The target is the ribonuclease P protein component from Candidatus Legionella polyplacis.

Target sequence: MYFFGKSRRIFKTKDFELVFRNSERMVVFCFILLFWKNLLGDTSRLGIVLSKRIIKKSCNRNNIKRLIKETFRLITFINNLDIVILVNAKIVGLSNQCVIYILNDVWKKIQKINI

Starting binder, the first reference: MLTEEDFEIFLEIALDLAEDEIEAGEKIEEIFERIFKEGSKVFKKRMPPELFERVYKRGKKIFLEESQKLKEEQQ

This is the structural model for those sequences.
Amino acid sequence: MYFFGKSRRIFKTKDFELVFRNSERMVVFCFILLFWKNLLGDTSRLGIVLSKRIIKKSCNRNNIKRLIKETFRLITFINNLDIVILVNAKIVGLSNQCVIYILNDVWKKIQKINI
Amino acid sequence: MLTEEDFEIFLEIALDLAEDEIEAGEKIEEIFERIFKEGSKVFKKRMPPELFERVYKRGKKIFLEESQKLKEEQQ
């Protein structure tokens, strides 16, 4: 059930090839999702990309990452996916409630994907 | 062919990874080699050469500047 390990978040050159050659892409408002079917794993995995350039204060970045992780944890996927979610500048100024609402919409859309 | 937008996405991923490595105490020069320089190789033969040189040069500057800022803030 835990989808976040420190070893799973370490990118290698092979991971960049997966992202830019083999991933599907979904855009929902402030979130860009890059994902692919995880044929070797037994659970879906999540990588979160939110740089200081988007949100300068660490506490605000950690809050957004927490919302992403907490909403993701509740989702059951049809297929195990590796997912990279990127946060763009449109997130600035959104309330936690708004972010959670958008995230739930994101997860509803991606959980039904059969690739 | 990969686009300039794809390189911007790569740069954001690379910066996020760099933050974790800086927090772990790794040296910026080693982080650059392992993450940005190695990762950008995906783009070299999948973009026009002039475009790759331009985005690489700009991205390297941003990567090193933002990494240095992160290190200074942790001090």

Every structure described here is a computed model, and whether a mutation strengthens, weakens or preserves binding is likewise a computed judgement, not a measurement.

### Trial 1: F10->E

Trial 1 makes the mutation F10->E in the binder's first helix, and the modelled interface deteriorates. In the reference, F10 lies against two aromatic residues of a target helix, F16 and F20. The glutamate keeps contact with F20 but loses F16, which the binder's L17 now touches instead. Binder residues L2 and D6 also lose their contacts with F20, and E73 no longer rests against target K52. A likely reason is that a charged side chain is a poor substitute for an aromatic ring beside two phenylalanines. The reference is unchanged.

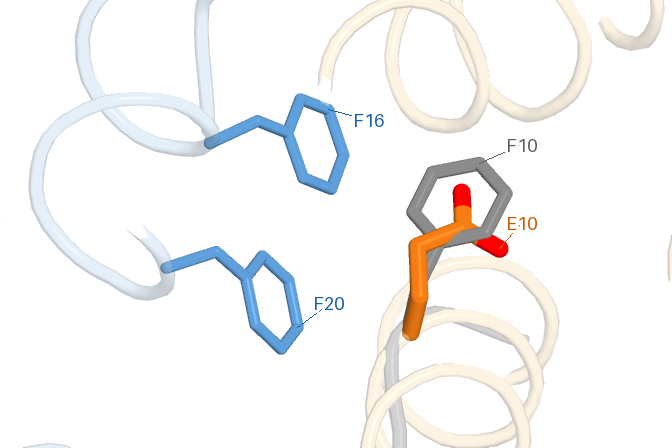
F10->E beside target residues F16 and F20, with the old side chain in gray, the new one in orange and the target's residues in blue. Dashes in these pictures mark polar contacts in a single prediction; a bond that most other predictions lack is treated as absent in the text.

### Trial 2: E73->Q

The mutation E73->Q, in the binder's third helix, leaves predicted binding about the same. E73 touches K52, a lysine in a target loop, and forms a salt bridge with it. Q73 has no charge, so the salt bridge goes, but it makes a hydrogen bond to the same lysine. Elsewhere, binder I62 loses its contact with target R53. The hydrogen bond may make up for much of the lost charge pairing, which would suggest that this position needs polarity more than a full negative charge. E73 stays in the reference.

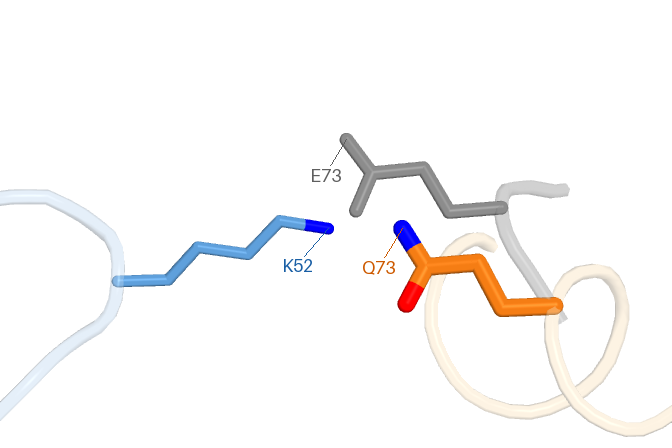
E73->Q and the target lysine K52.

### Trial 3: F10->W

Trial 3 returns to position 10 with F10->W, and this mutation is predicted to weaken binding. Unlike the glutamate of trial 1, the tryptophan keeps both of the phenylalanine's contacts, with target F16 and F20. Binder L17 gains a contact with F16, while I62 loses R53 and E73 loses K52. Because W10 is still aromatic and still touches both partners, loss of contact at this position cannot explain the result. The larger side chain may simply fit less well than phenylalanine, though the contacts do not prove it. The reference keeps F10.

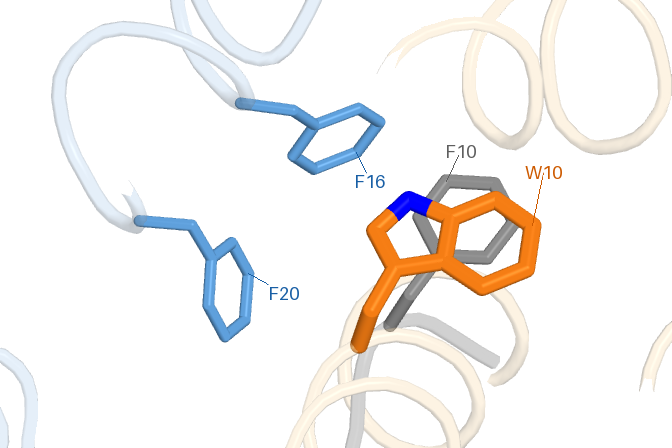
F10->W beside target residues F16 and F20.

### Trial 4: I13->V

The mutation I13->V shortens a hydrophobic side chain in the first helix, and the modelled interface holds steady. I13 touches F16 and V49 on the target; V13 keeps F16, gives up V49 and reaches F11 instead. There are other shifts. L17 gains F16, the backbone of binder R34 forms a hydrogen bond to target T13, and E38 also comes to rest against T13. In exchange, I62 loses R53 and E73 loses K52, the same two losses seen in trial 3. Here they come with no net change, so they need not be damaging in themselves. Both side chains are hydrophobic, which probably explains why the swap is tolerated. I13 remains.

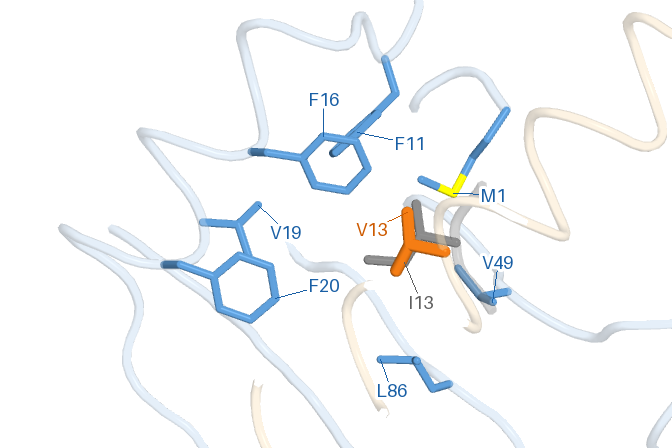
I13->V among the target residues M1, F11, F16, V19, F20, V49 and L86.

### Trial 5: E19->Q

Trial 5 replaces a charged residue of the first helix with its neutral counterpart, E19->Q, and predicted binding is about the same. E19 forms a salt bridge with R61, an arginine in a target helix. Q19 loses that pairing and is left with only a marginal contact with R61. No other contact changes. The salt bridge therefore seems to add little to the prediction, even though glutamate and arginine are well matched in charge. The reference retains E19.

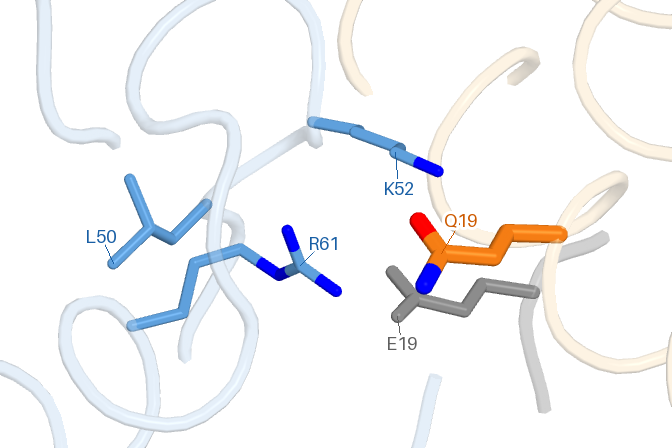
E19->Q near target residues L50, K52 and R61.

### Trial 6: D16->T

With D16->T, also in the first helix, the modelled interface improves. D16 touches target V49 and forms a salt bridge with target K65. T16 gives up the salt bridge, keeps V49, and uses its side chain to make a hydrogen bond to the backbone of L50, in the adjoining target loop. Binder E8 gains a salt bridge with R53, while E73 loses its contact with K52. Threonine carries both a methyl and a hydroxyl group, so it may suit a spot that offers a hydrophobic side chain and a polar backbone together. The new E8 pairing may also contribute, and the trial cannot separate the two. D16->T is carried forward, and the design containing T16 becomes the reference.

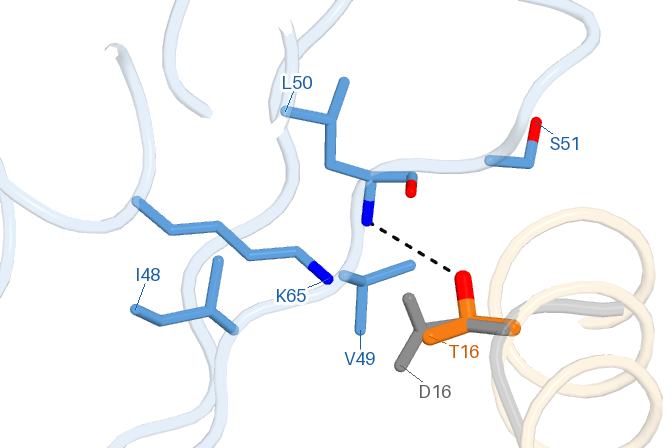
D16->T with target residues I48, V49, L50, S51 and K65.

### Trial 7: L11->A

L11->A trims a leucine in the first helix to a methyl group, and the mutation is predicted to weaken binding. The result is not obvious from position 11 alone, since L11 has only a slight contact with target R53 and A11 has no lasting contact at all. The larger changes are among its neighbours. E8 loses its salt bridge with R53, L15 loses its contact with R53, and I13 trades V49 for V84. T16 gains F4. The lost leucine bulk may matter indirectly, through these neighbours, but the contacts do not settle the cause. L11 stays.

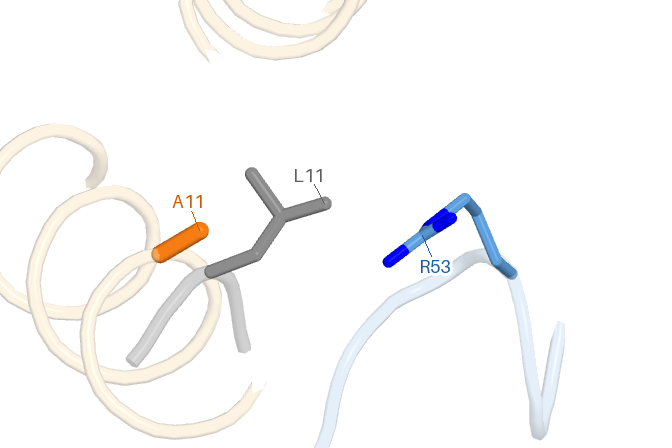
L11->A and the target arginine R53.

### Trial 8: L17->F

The mutation L17->F puts an aromatic ring at a hydrophobic position of the first helix, and predicted binding is essentially unchanged. L17 touches F11 in a target loop; F17 keeps that contact and adds F4, in another loop. The extra contact brings no predicted gain. Both side chains are hydrophobic and both suit an aromatic neighbour, which may be why they come out level. The reference keeps L17.

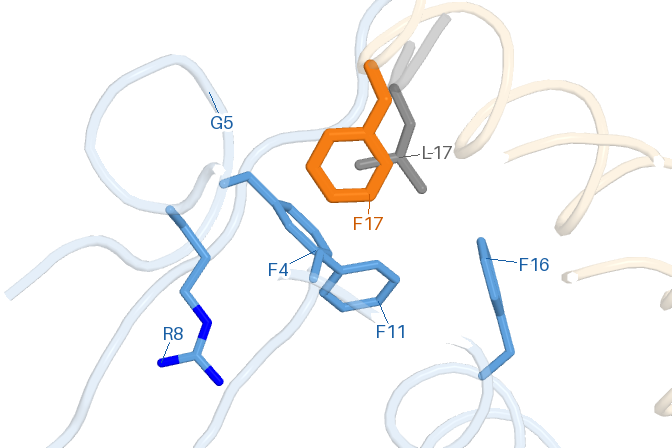
L17->F among target residues F4, G5, R8, F11 and F16.

### Trial 9: E19->Y

Position 19 is tried again, now with E19->Y, and the modelled interface neither gains nor loses appreciably. E19 pairs with target R61, whereas Y19 leaves that arginine and lies against K52. Around it, E12 gains a contact with S51, I13 and T16 both lose V49, and L15 loses R53. Together with the glutamine of trial 5, this suggests a tolerant position: a charged, a neutral polar and an aromatic side chain all give similar predictions. E19 remains in the reference.

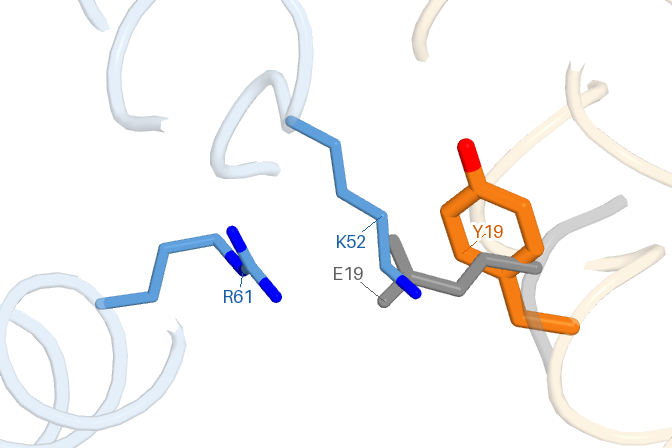
E19->Y with target residues K52 and R61.

### Trial 10: E12->T

Trial 10 makes the mutation E12->T in the first helix, and the modelled interface deteriorates. E12 has two polar partners in a target loop: a hydrogen bond to S51 and a salt bridge with R53. T12 has neither, and touches L86 instead. E19 shifts to form hydrogen bonds to S51 and to the backbone of K52, but gives up its salt bridge with R61. E8 loses its salt bridge with R53, and T16 loses its hydrogen bond to the backbone of L50. The shorter, uncharged threonine probably cannot replace a glutamate facing an arginine and a serine. E12 is retained.

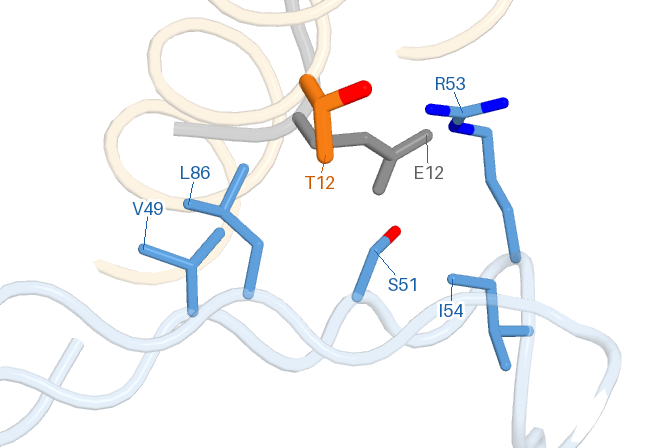
E12->T among target residues V49, S51, R53, I54 and L86.

### Trial 11: D6->L

D6->L, near the start of the first helix, is predicted to weaken binding. D6 does two things in the reference: it touches target F20 and forms a salt bridge with R25, on a target strand. L6 still touches F20 but has no charge to offer R25. E8 also loses its salt bridge with R53. Leucine is well suited to a phenylalanine neighbour, so the likelier weakness is the loss of negative charge near the target's arginines. The reference keeps D6.

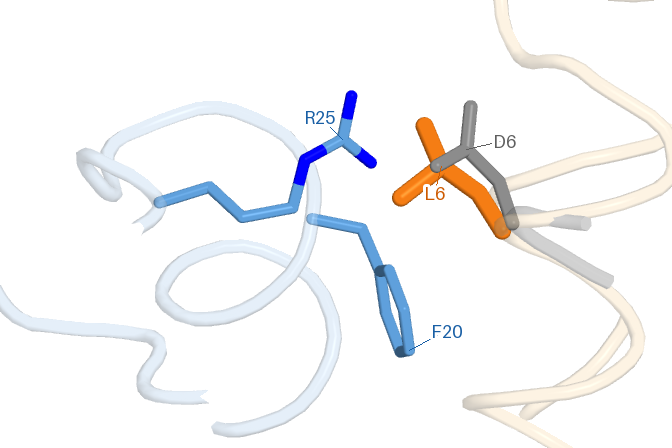
D6->L with target residues F20 and R25.

### Trial 12: D6->N

The same position now takes D6->N, and predicted binding stays about the same. Like the leucine of trial 11, N6 keeps the contact with F20 and loses the salt bridge with R25. This time, however, the neighbouring binder residue E5 forms a salt bridge with R25. The two trials fit one reading: R25 favors a negative partner, and a neighbour may supply it when position 6 does not. D6 stays in place.

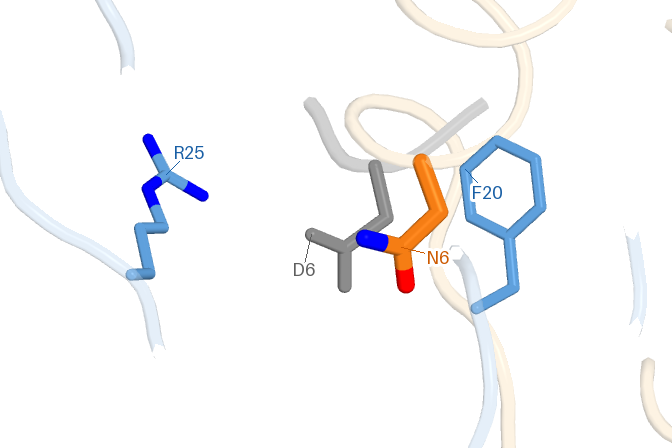
D6->N with target residues F20 and R25.

### Trial 13: L2->Y

L2->Y changes a residue in the loop before the first helix, with no clear effect on the modelled interface. L2 rests against target F20. Y2 does the same and adds a hydrogen bond from its side chain to the backbone of F20. The addition brings no predicted benefit, and the contacts do not show why. Both residues offer a hydrophobic surface to the phenylalanine, which may be what this position chiefly needs. L2 is kept.

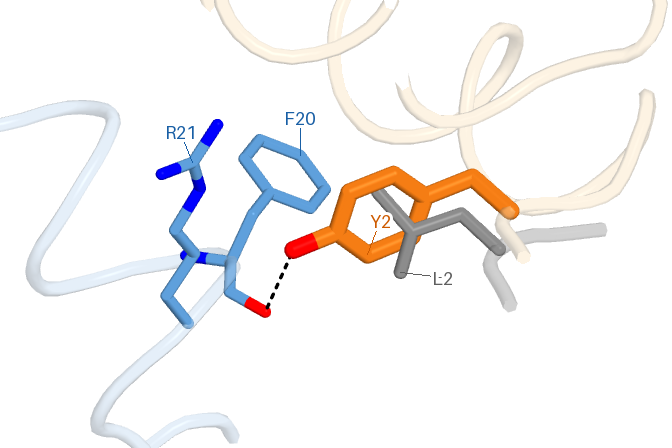
L2->Y with target residues F20 and R21.

### Trial 14: I62->D

In the third helix, I62->D exchanges a hydrophobic residue for a charged one, and predicted binding is level with the reference. I62 lies against target R53. D62 forms a salt bridge with that arginine instead, and binder R58 is no longer close enough to R53 to set two positive charges side by side. Both changes look favorable on charge grounds, yet no gain is predicted. An arginine can accept either a hydrophobic neighbour along its chain or an acid at its charged end, so the two versions may roughly balance. I62 remains.

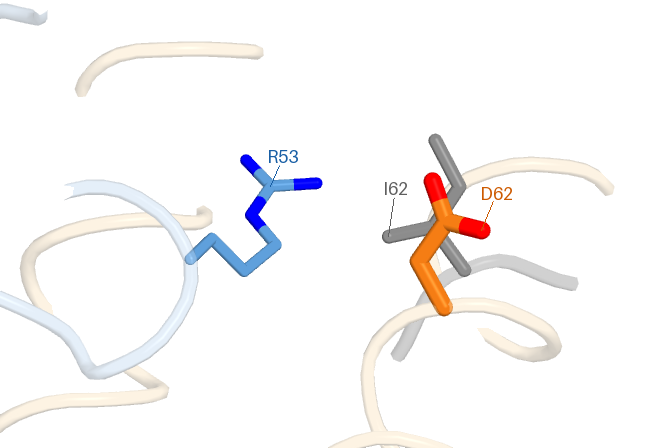
I62->D and the target arginine R53.

### Trial 15: R46->W

The mutation R46->W, in the binder's second helix, is predicted to strengthen binding. R46 touches R21, an arginine in a target helix, and so places two positive charges near each other. W46 keeps the contact with R21 without the like charge. No other contact changes, so the improvement is best sought here. Removing the repulsion probably helps, and a broad aromatic ring is also a favorable neighbour for an arginine. R46->W is carried forward, and the reference now contains both T16 and W46.

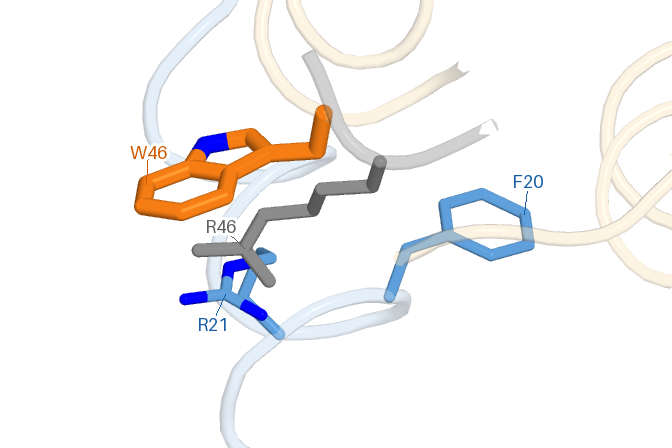
R46->W with target residues F20 and R21.

### Trial 16: V42->I

V42->I adds one carbon to a hydrophobic residue in the second helix, and the modelled interface is about as good as before. In the reference V42 touches only target E17; I42 touches E17, F16 and R21. At the same time, binder E38 loses its hydrogen bond to T13. The wider reach of isoleucine may be offset by that loss, though the trial cannot show it. The reference keeps V42.

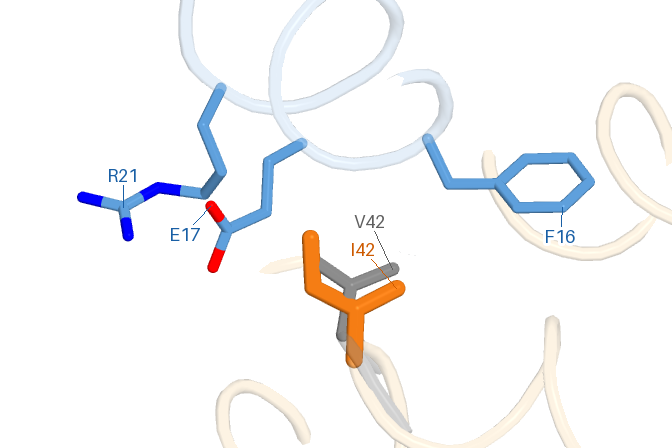
V42->I with target residues F16, E17 and R21.

### Trial 17: E26->W

Trial 17 makes the mutation E26->W in the loop between the first two helices, and predicted binding does not change appreciably. E26 has no lasting contact with the target. W26 comes to rest against R8, a target loop arginine, and L2 gains a contact with R21. An aromatic ring beside an arginine is reasonable chemistry, as at position 46, but here it earns no predicted advantage, and the contacts do not explain the difference. E26 stays.

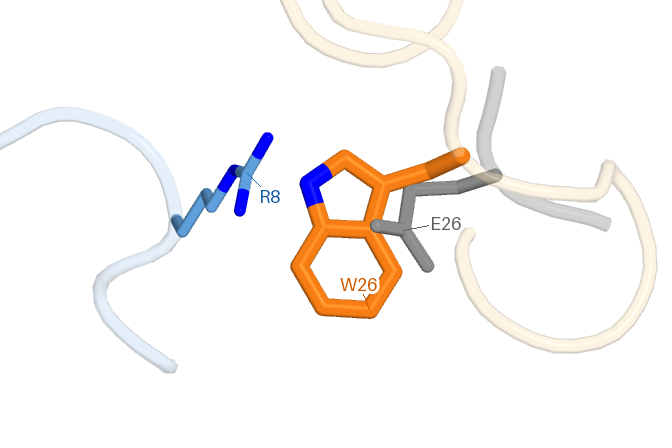
E26->W and the target arginine R8.

### Trial 18: W46->L

Position 46 is revisited with W46->L, and the modelled interface deteriorates. Like the tryptophan, L46 touches target R21 and carries no charge. What it lacks is the aromatic ring and the larger surface. The neighbouring binder residue K45 also comes close to R21, bringing a like charge back to the area. Being uncharged is therefore not enough to match tryptophan here; its aromatic breadth probably matters too, although K45 may share the blame. W46 remains in the reference.

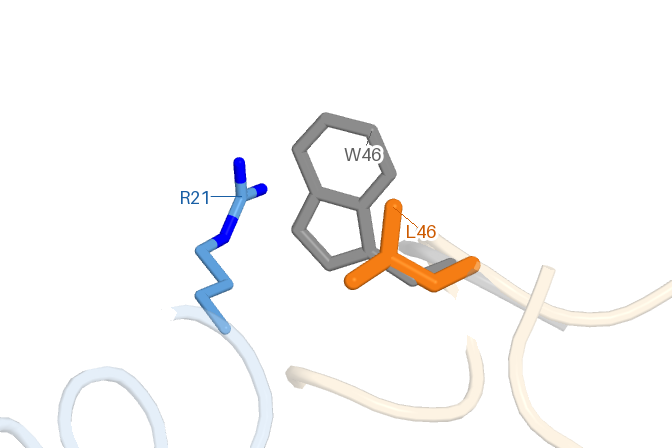
W46->L and the target arginine R21.

### Trial 19: L70->Q

L70->Q, in the third helix, gives a prediction about equal to the reference. L70 lies against target K52, and Q70 keeps that contact. Binder E19 also gains a contact with K52. A lysine has both a hydrophobic chain and a charged end, so it can plausibly accept a hydrophobic or a polar neighbour. L70 is kept.

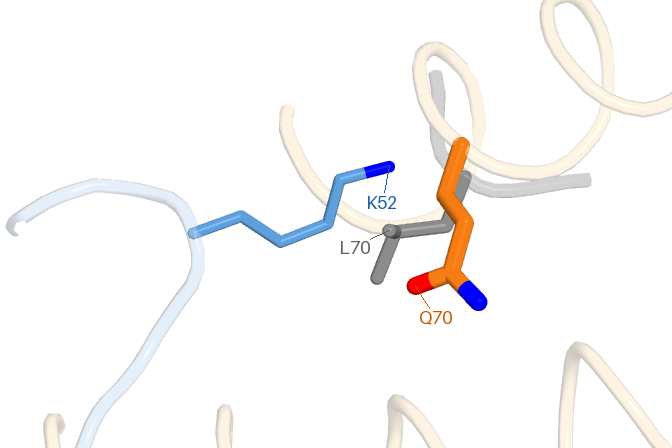
L70->Q and the target lysine K52.

### The final design

The best design of the series is the reference after trial 15, which carries D16->T and R46->W. Its binding is predicted to be far stronger than that of the starting design, and its modelled interface is a confident one.

Final binder: MLTEEDFEIFLEIALTLAEDEIEAGEKIEEIFERIFKEGSKVFKKWMPPELFERVYKRGKKIFLEESQKLKEEQQ

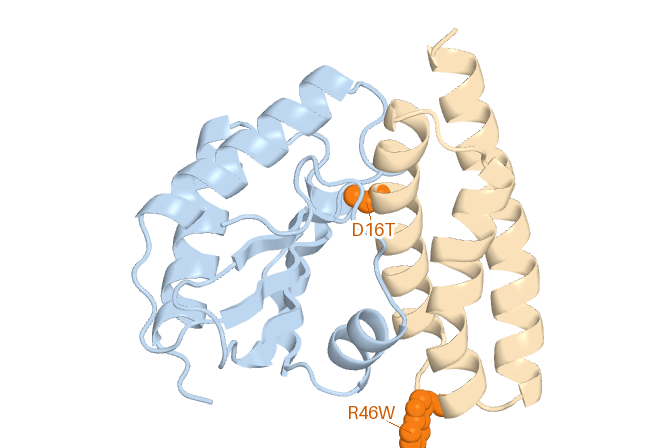
The whole modelled complex, with the target in pale blue, the binder in pale orange and the side chains that differ from the start as orange spheres.

### What this target wants from a binder

The predictions favor a first helix that sets hydrophobic side chains against the target's F16 and F20 and acids against its arginines. Position 10 is the most demanding: phenylalanine is preferred to both glutamate and tryptophan, so charge and excess bulk are best avoided there. Positions 2, 13 and 17 also face hydrophobic parts of the target, but each accepts the one hydrophobic or aromatic substitute tried.

Acids appear to matter most at position 12, where glutamate reaches S51 and R53, and around position 6, where R25 seems to want a negative partner. Asparagine is tolerated at 6 when E5 takes over the pairing; leucine is not. At position 16, threonine is preferred to aspartate, plausibly because it serves V49 and the backbone of L50 together. Position 11 favors leucine over alanine despite its slight contact, a warning against trimming residues that seem idle.

On the second helix, position 46 favors tryptophan over R21. A positive charge is unwise there, and leucine falls short. Position 42 accepts valine or isoleucine.

Other positions are forgiving. Position 19 takes glutamate, glutamine or tyrosine; the third helix accepts polar or hydrophobic residues at 62 and 70, and glutamine for glutamate at 73. An added contact is no promise of stronger predicted binding, as positions 2, 17 and 26 show. Residues such as I9 and F43 also touch the target's hydrophobic surface in the final model, but they are never varied, so their importance remains open.